Side-chain swaps in a nanobody against a DUF3194 domain-containing protein

The target is a DUF3194 domain-containing protein from Candidatus Bathyarchaeota archaeon.

Target sequence: MTERRTSLSALTYEELERICDIAEEAARKYIVSKVPKEGISDLTISVSLESSESLNINVDVEVRLSPIYGNVNVKELVRGSVKAAFKAVEKHLSSIRRMSHEQCGVHTKN

Starting nanobody, numbered sequentially rather than by an antibody scheme: QVQLQESGGGLVQAGGSLRLSCAASGGTIIPFDMAWFRQAPGKAREFAAGINRNGDSTDYEDSVKGRFTISRDNAKNTMYLQMNSLKPEDTAVYYCAARALVYDEEEGRITLKNYWGKGTQVTVSS

Co-folded model of the target and the binder:
Amino acid sequence: MTERRTSLSALTYEELERICDIAEEAARKYIVSKVPKEGISDLTISVSLESSESLNINVDVEVRLSPIYGNVNVKELVRGSVKAAFKAVEKHLSSIRRMSHEQCGVHTKN
Amino acid sequence: QVQLQESGGGLVQAGGSLRLSCAASGGTIIPFDMAWFRQAPGKAREFAAGINRNGDSTDYEDSVKGRFTISRDNAKNTMYLQMNSLKPEDTAVYYCAARALVYDEEEGRITLKNYWGKGTQVTVSS
């Protein structure tokens, strides 16, 4: 790996799949930490990727609670779960080696 | 909408020193990767130095090792390049680059985005 880099490198498909798994796990963990499973009627967490000039990671959380939890603000629960997903992804990406263009440290012609 | 602004470039005699700065603004997140690239006249833009989010992993292009030191101050959201023992072949436009997560809690979207500064000229005369 001796080639020079001329642009910022992209994440691999394996790295992207790992990011999606991390986001989903964190969102789910957040929700079950706030509401017992018995109080959750439906939970759907969808993570999708769009890649162009930038990578967009969309985390969509839909949750329905049993009526006994009617005082729980569902909008705030969903927002918190999405924030938990973002924090988990950020923590994961902070452990990845430094940025490189095309490939790291050593390069091939781009 | 993160913006990168370089400063500290200029004209310096060979053997001299310069310190470049790159301030990141327009967002509330700290870029997790930052780097300096440089482009000499008539040449392709090339990696010069890079640093991870915590500042504990750095890398340098071979021709600058031992002379250039990259660092960052996350409290100020600023990256630095200390350039010592400058040579005429270091003459280039130096670009700041960063990767950052930008997120919108209302839309449930995270964007991993690459940002580039507009560059600062470094000219090393003999």

All structures and binding outcomes here are computed, and none has been measured.

Design 1. L101→Y/Y115→V, both in binder CDR3, is predicted to destabilize the complex. L101 lies against target helix residues V89, E90 and L93, while Y115 has no consistent partner. The variant cannot be placed reliably. Tyrosine may be too bulky for the leucine's site, but the swaps are not separated. The starting design remains the incumbent.

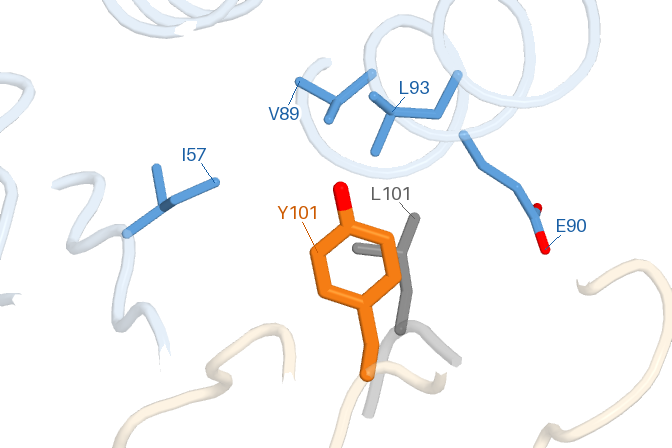
L101→Y laid onto the earlier pose, with the old side chain gray, the new one orange and target I57, V89, E90 and L93 blue. The close-ups each come from a single predicted structure, whose polar contacts are dashed; the text counts only contacts that most of the models share.

Design 2. With I110→W in CDR3, the nanobody is less likely to bind, by the model. I110 pairs its backbone with target strand residue I57, and its side chain touches I57 and helix residue F86. The variant has no dependable pose, which suggests that the space between strand and helix is too tight for an indole ring. I110 stays.

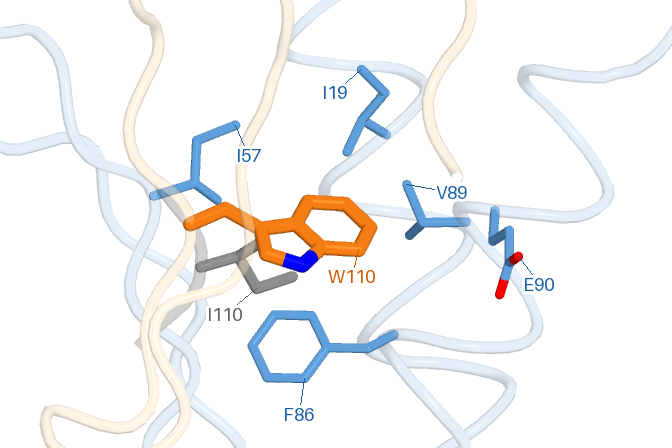
I110→W beside target I19, I57, F86, V89 and E90.

Design 3. R53→S/D59→G in CDR2 leaves predicted binding about unchanged. Binder R53 forms a salt bridge with target E90 and a hydrogen bond with S94, and binder D59 only grazes target R98. Serine is too short and uncharged to replace that bridge, so these contacts do not explain the tie, and the variant's pose is uncertain. The incumbent stands.

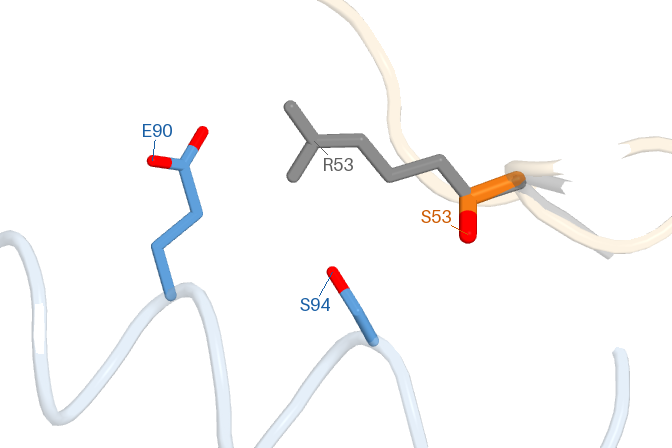
R53→S laid onto the earlier pose, with target E90 and S94.

Design 4. L112→K in CDR3 is predicted to destabilize the complex. The leucine rests on target L11 while its backbone pairs with target L55. No trustworthy pose emerges with lysine, plausibly because a charged group is costly to bury among leucines. The swap is dropped.

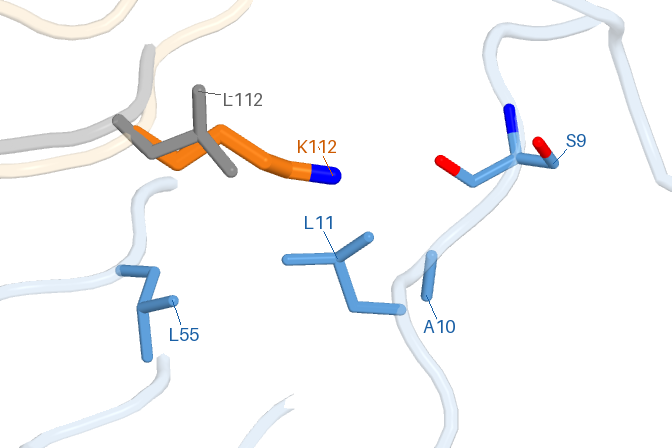
L112→K laid onto the earlier pose, with target S9, A10, L11 and L55.

Design 5. R99→A in CDR3 makes the nanobody more likely to bind, by the model. The arginine hydrogen-bonds to the backbone of target S9 and leans on M99, whereas the alanine sits against target L8. The pose moves: binder F47 reaches target I96 and R97, and binder D59 forms a salt bridge with R97. Binder F32, F37 and R53 lose their contacts with target L93, T6 and S94, respectively. Removing a long, charged side chain probably lets the target's loops settle more comfortably. This design becomes the incumbent.

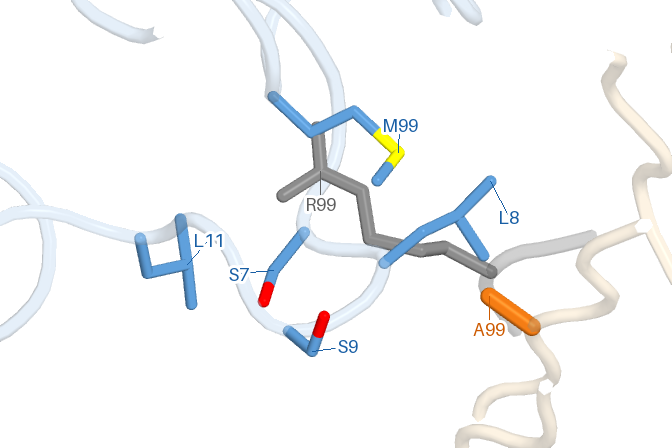
R99→A with target S7, L8, S9, L11 and M99.

Design 6. V102→T/Y103→L in CDR3 is predicted to stabilize the complex. Binder position 102 only brushes target F86 either way. L103 keeps the tyrosine's packing on target V82, K83 and F86 but gives up a hydrogen bond to the K83 backbone. In the adjusted pose, binder E105 gains a salt bridge with K83, while binder F47 leaves target I96 and Y60 loses a backbone hydrogen bond to target R97. The smaller leucine may let the loop approach the helix more closely, although neither swap is tested alone. Both enter the incumbent.

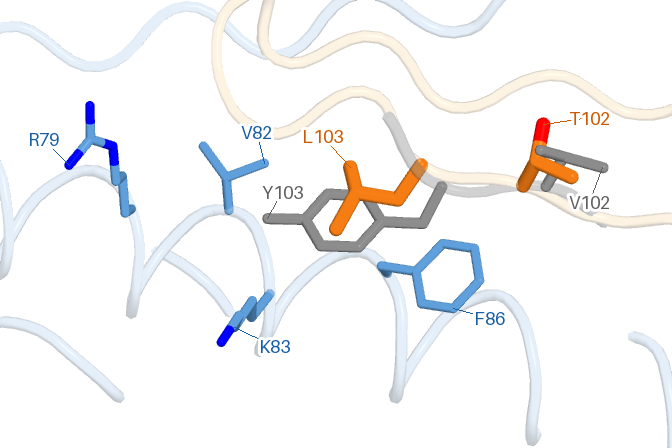
Y103→L and V102→T with target R79, V82, K83 and F86.

Design 7. By the model, R109→Y/N114→D in CDR3 is much less likely to bind. R109 lies on target N56 and hydrogen-bonds to N58, while tyrosine merely packs on N58. N114 hardly reaches target L8, but aspartate hydrogen-bonds to the S7–S9 loop. As the pose changes, binder A35 and F37 gain contacts with the target's N-terminal segment, while L103 and E105 lose packing on target V82 and K83. The losses at strand and helix may outweigh the gains at the loop. Neither swap is kept.

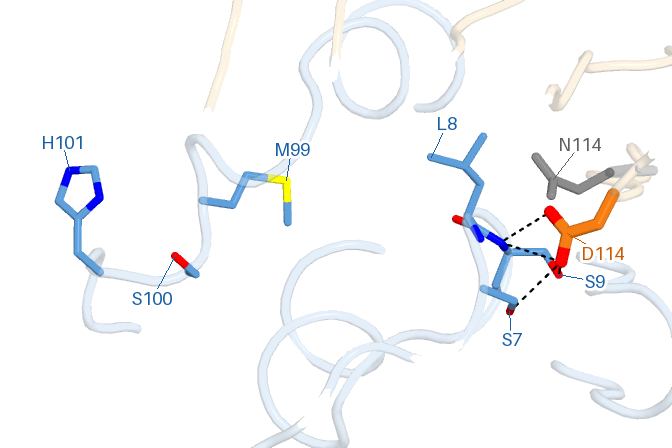
N114→D with target S7, L8, S9, M99, S100 and H101.

Design 8. R109→L alone is predicted to destabilize the complex. Leucine covers target N56 and N58 in a shifted pose but cannot supply the hydrogen bond to N58. This polar face of the strand seems to prefer arginine's hydrogen-bond donors to a hydrophobic side chain. R109 is retained.

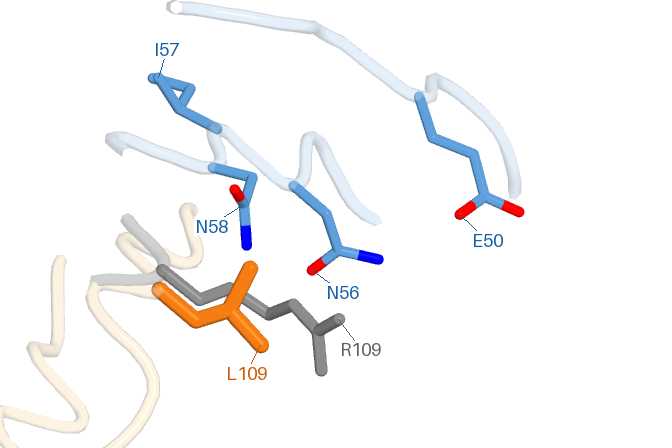
R109→L with target E50, N56, I57 and N58.

Design 9. A large destabilization is predicted for T111→D in CDR3. The threonine hydrogen-bonds to target N56, within the stretch that pairs with the target's strand, and the variant's placement is unresolved. Branched threonine favors strand geometry and aspartate does so poorly, which may weaken the pairing. The incumbent is unchanged.

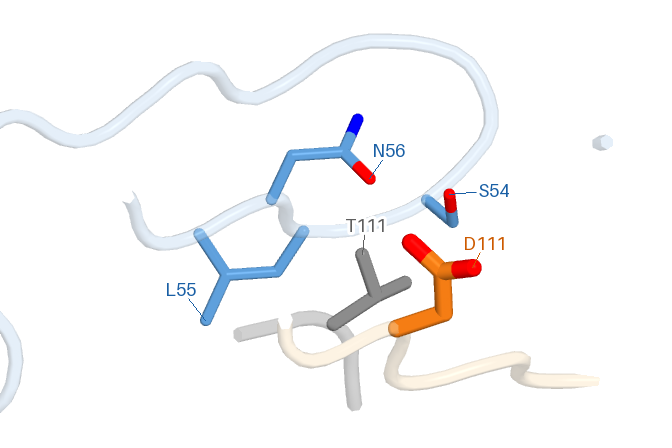
T111→D with target S54, L55 and N56.

Design 10. G108→R/R109→P in CDR3 leaves the nanobody far less likely to bind, by the model. G108 pairs backbone to backbone with target V59, and R109 engages target N56 and N58. The model settles on no pose for the variant. Arginine may crowd the glycine's position, and proline both constrains the backbone and removes the donor to N58. Either could be responsible, and both are discarded.

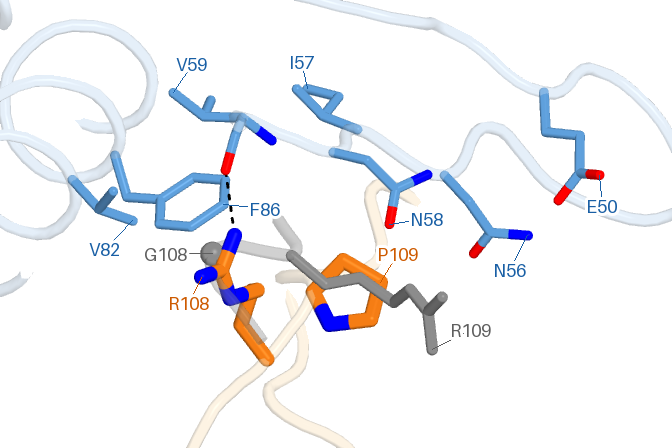
R109→P and G108→R with target E50, N56, I57, N58, V59, V82 and F86.

Design 11. F32→L/N114→D, in CDR1 and CDR3, is predicted to stabilize the complex greatly. F32 has no stable contact in the incumbent, whereas L32 packs on target L93. Where N114 only skims target L8, D114 hydrogen-bonds to both the side chain and backbone of S9, a role well suited to a carboxylate. The binder repositions, bringing its T28 and I30 onto target F86 and I30 onto E90, while L101 leaves target V89 and L112 stops packing on L55. CDR1's new hold on the helix and the anchor at S9 may both contribute. Their shares are unknown, but the result suggests that R109→Y was the liability in design 7. This design is the new incumbent.

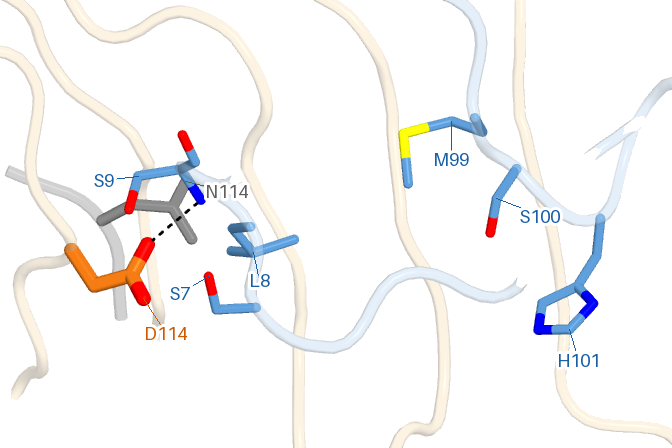
N114→D with target S7, L8, S9, M99, S100 and H101.

Design 12. D56→T/T102→N, in CDR2 and CDR3, is much less likely to bind, by the model. Binder D56 holds target R98 through a salt bridge and a backbone hydrogen bond, and T102 lightly touches target F86. Neither replacement keeps a lasting contact. In the altered pose, CDR3 gains packing on target F86, V89 and L55, but binder T28 and I30 leave F86 and N52 loses its bond to the target R97 backbone. Losing the charge opposite R98 is a plausible cause, though it is not isolated. The incumbent holds.

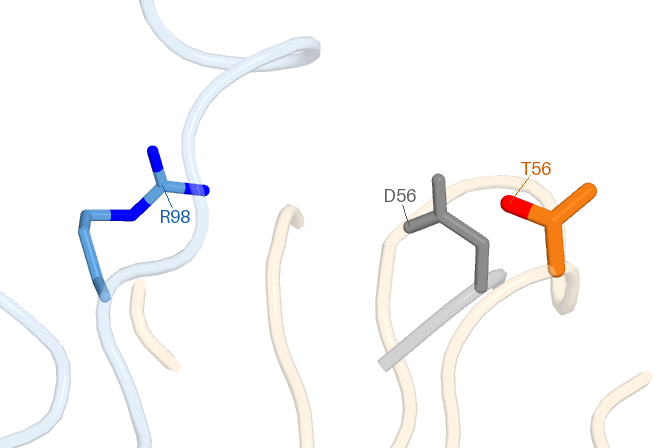
D56→T with target R98.

Design 13. R109→K/D114→I in CDR3 is predicted to destabilize the complex severely. Lysine keeps the charge and the contact with target N56 but misses the hydrogen bond to N58. Isoleucine trades the bonds to target S9 for packing on L8. The pose slides, restoring binder L101 to target V89 and L112 to L55, while binder T28 leaves target F86 and D33 and N52 lose their polar links to R97. The added hydrophobic contact apparently does not repay these losses. The pair is set aside.

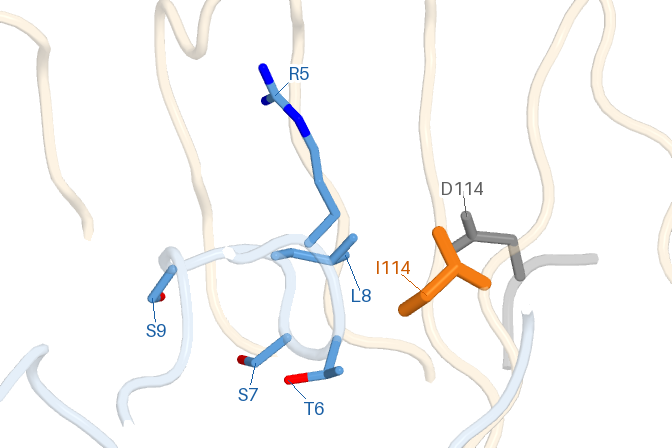
D114→I with target R5, T6, S7, L8 and S9.

Design 14. The model rates G50→D/S57→M in CDR2 less likely to bind. G50 is marginally in touch with target M99, and aspartate adds a salt bridge with R97. S57 packs on target R98 and hydrogen-bonds to the M99 backbone, whereas methionine only grazes H101. Binder L112 regains target L55, but A35 leaves L8, and N52 and N54 lose their bonds to the backbones of target R97 and S94. Larger side chains may disturb this close-fitting network by more than the new bridge is worth. Neither is carried forward.

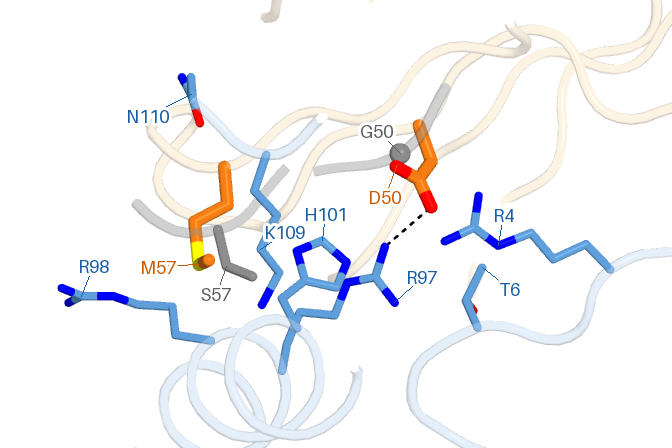
S57→M and G50→D with target R4, T6, R97, R98, H101, K109 and N110.

Design 15. With R109→K/D114→L, the complex is predicted to be far less stable. Lysine again lacks the bond to target N58, and leucine abandons target S9 to lie on M99. In the displaced pose, binder L101 recovers target V89, but D33 and N52 lose R97 and N54 loses the S94 backbone. Both hydrophobic replacements of D114 are accompanied by R109→K, so the penalty cannot be assigned to one position. The incumbent stays.

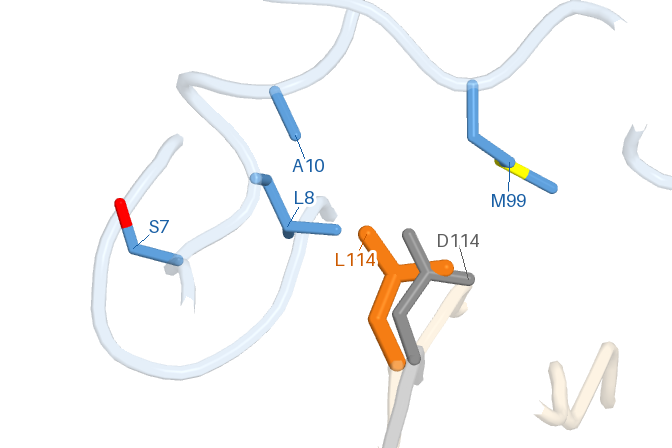
D114→L, with the old binder laid onto the new pose, beside target S7, L8, A10 and M99.

Design 16. T58→I/E105→D, in CDR2 and CDR3, makes no appreciable difference to predicted binding. Binder position 58 stays at the fringe of target M99, and D105 preserves the glutamate's packing and salt bridges with target R79 and K83. These long, flexible basic side chains can probably reach either acid. The incumbent is kept.

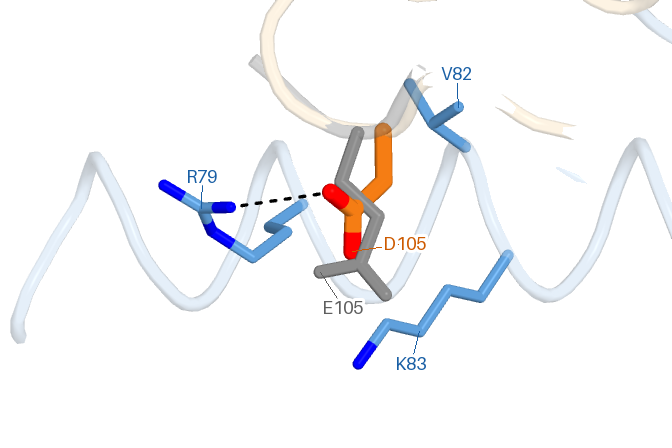
E105→D with target R79, V82 and K83.

Design 17. L112→K, now on the current incumbent, is predicted to destabilize the complex greatly. Lysine keeps the backbone pairing with target L55 and packs against it, but loses the leucine's contacts with target S9 and L11. The pose drifts, separating binder D33, A35 and N52 from target M99, L8 and R97, respectively. Together with design 4, this suggests that backbone pairing is not enough and that the site needs a nonpolar side chain. L112 remains.

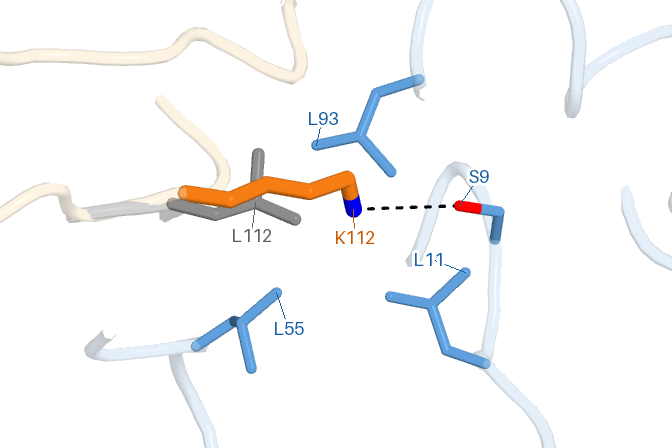
L112→K with target S9, L11, L55 and L93.

Design 18. L101→Q/L112→Y in CDR3 is far less likely to bind, by the model. L101 covers target F86, E90 and L93, and L112 fits against target S9 and L11 while pairing with L55. No reliable complex is obtained. Glutamine may be too polar for the helix face, or tyrosine too large for its site. Both swaps are rejected.

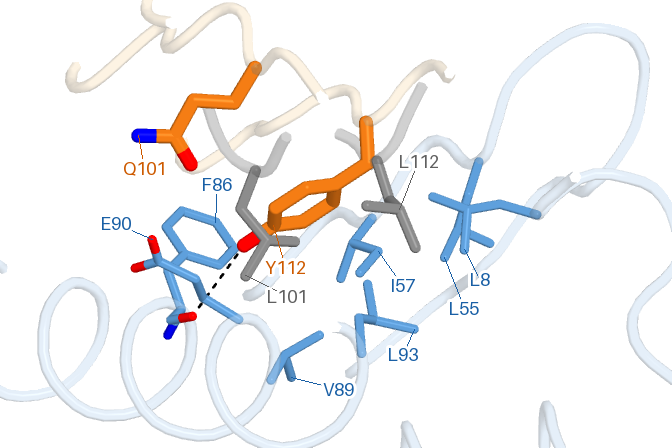
L112→Y and L101→Q with target L8, L55, I57, F86, V89, E90 and L93.

The best design overall is design 11, which carries F32→L/R99→A/V102→T/Y103→L/N114→D. By the model, it is far more likely to bind than the starting nanobody, and its interface is predicted with confidence.

Final sequence: QVQLQESGGGLVQAGGSLRLSCAASGGTIIPLDMAWFRQAPGKAREFAAGINRNGDSTDYEDSVKGRFTISRDNAKNTMYLQMNSLKPEDTAVYYCAAAALTLDEEEGRITLKDYWGKGTQVTVSS

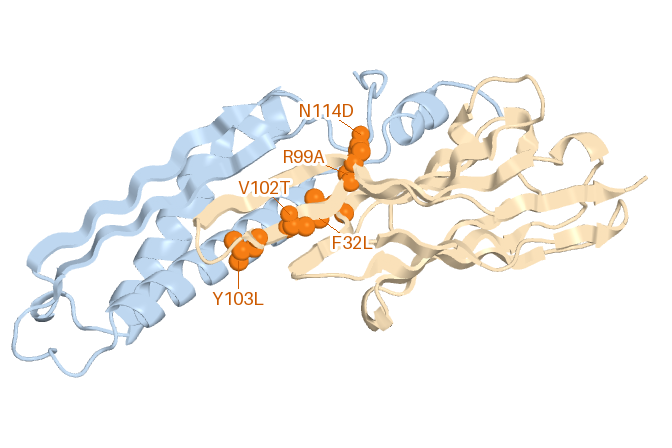
The whole final complex, with the target pale blue, the binder pale orange and the side chains that differ from the start as orange spheres.

The predictions favor a CDR3 that pairs along target strand L55–V59 through binder G108, I110 and L112. Moderate-sized aliphatic side chains suit positions 110 and 112, while R109 and T111 supply hydrogen bonds to target N58 and N56. The target helix around F86 and L93 is best covered by binder I30, L32, L101 and L103. Its charged residues take opposite charges: either acid at binder 105 for target R79 and K83, and R53 for target E90, although the need for R53 is not established.

At the target's L8–S9 loop, the favored arrangement is a small residue at binder 99 and an aspartate at 114. Its R97–M99 loop is met by binder acids D33 and D56 and the compact hydrogen-bonding residues N52 and S57. The evidence for most of these helix and loop preferences comes from paired swaps or modelled contacts alone.

The single swaps argue against arginine at binder 99, leucine at 109, tryptophan at 110, aspartate at 111 and lysine at 112. Paired swaps add caution about proline in the pairing strand, replacing L101, removing the acids at 56 or 114, and enlarging G50 and S57.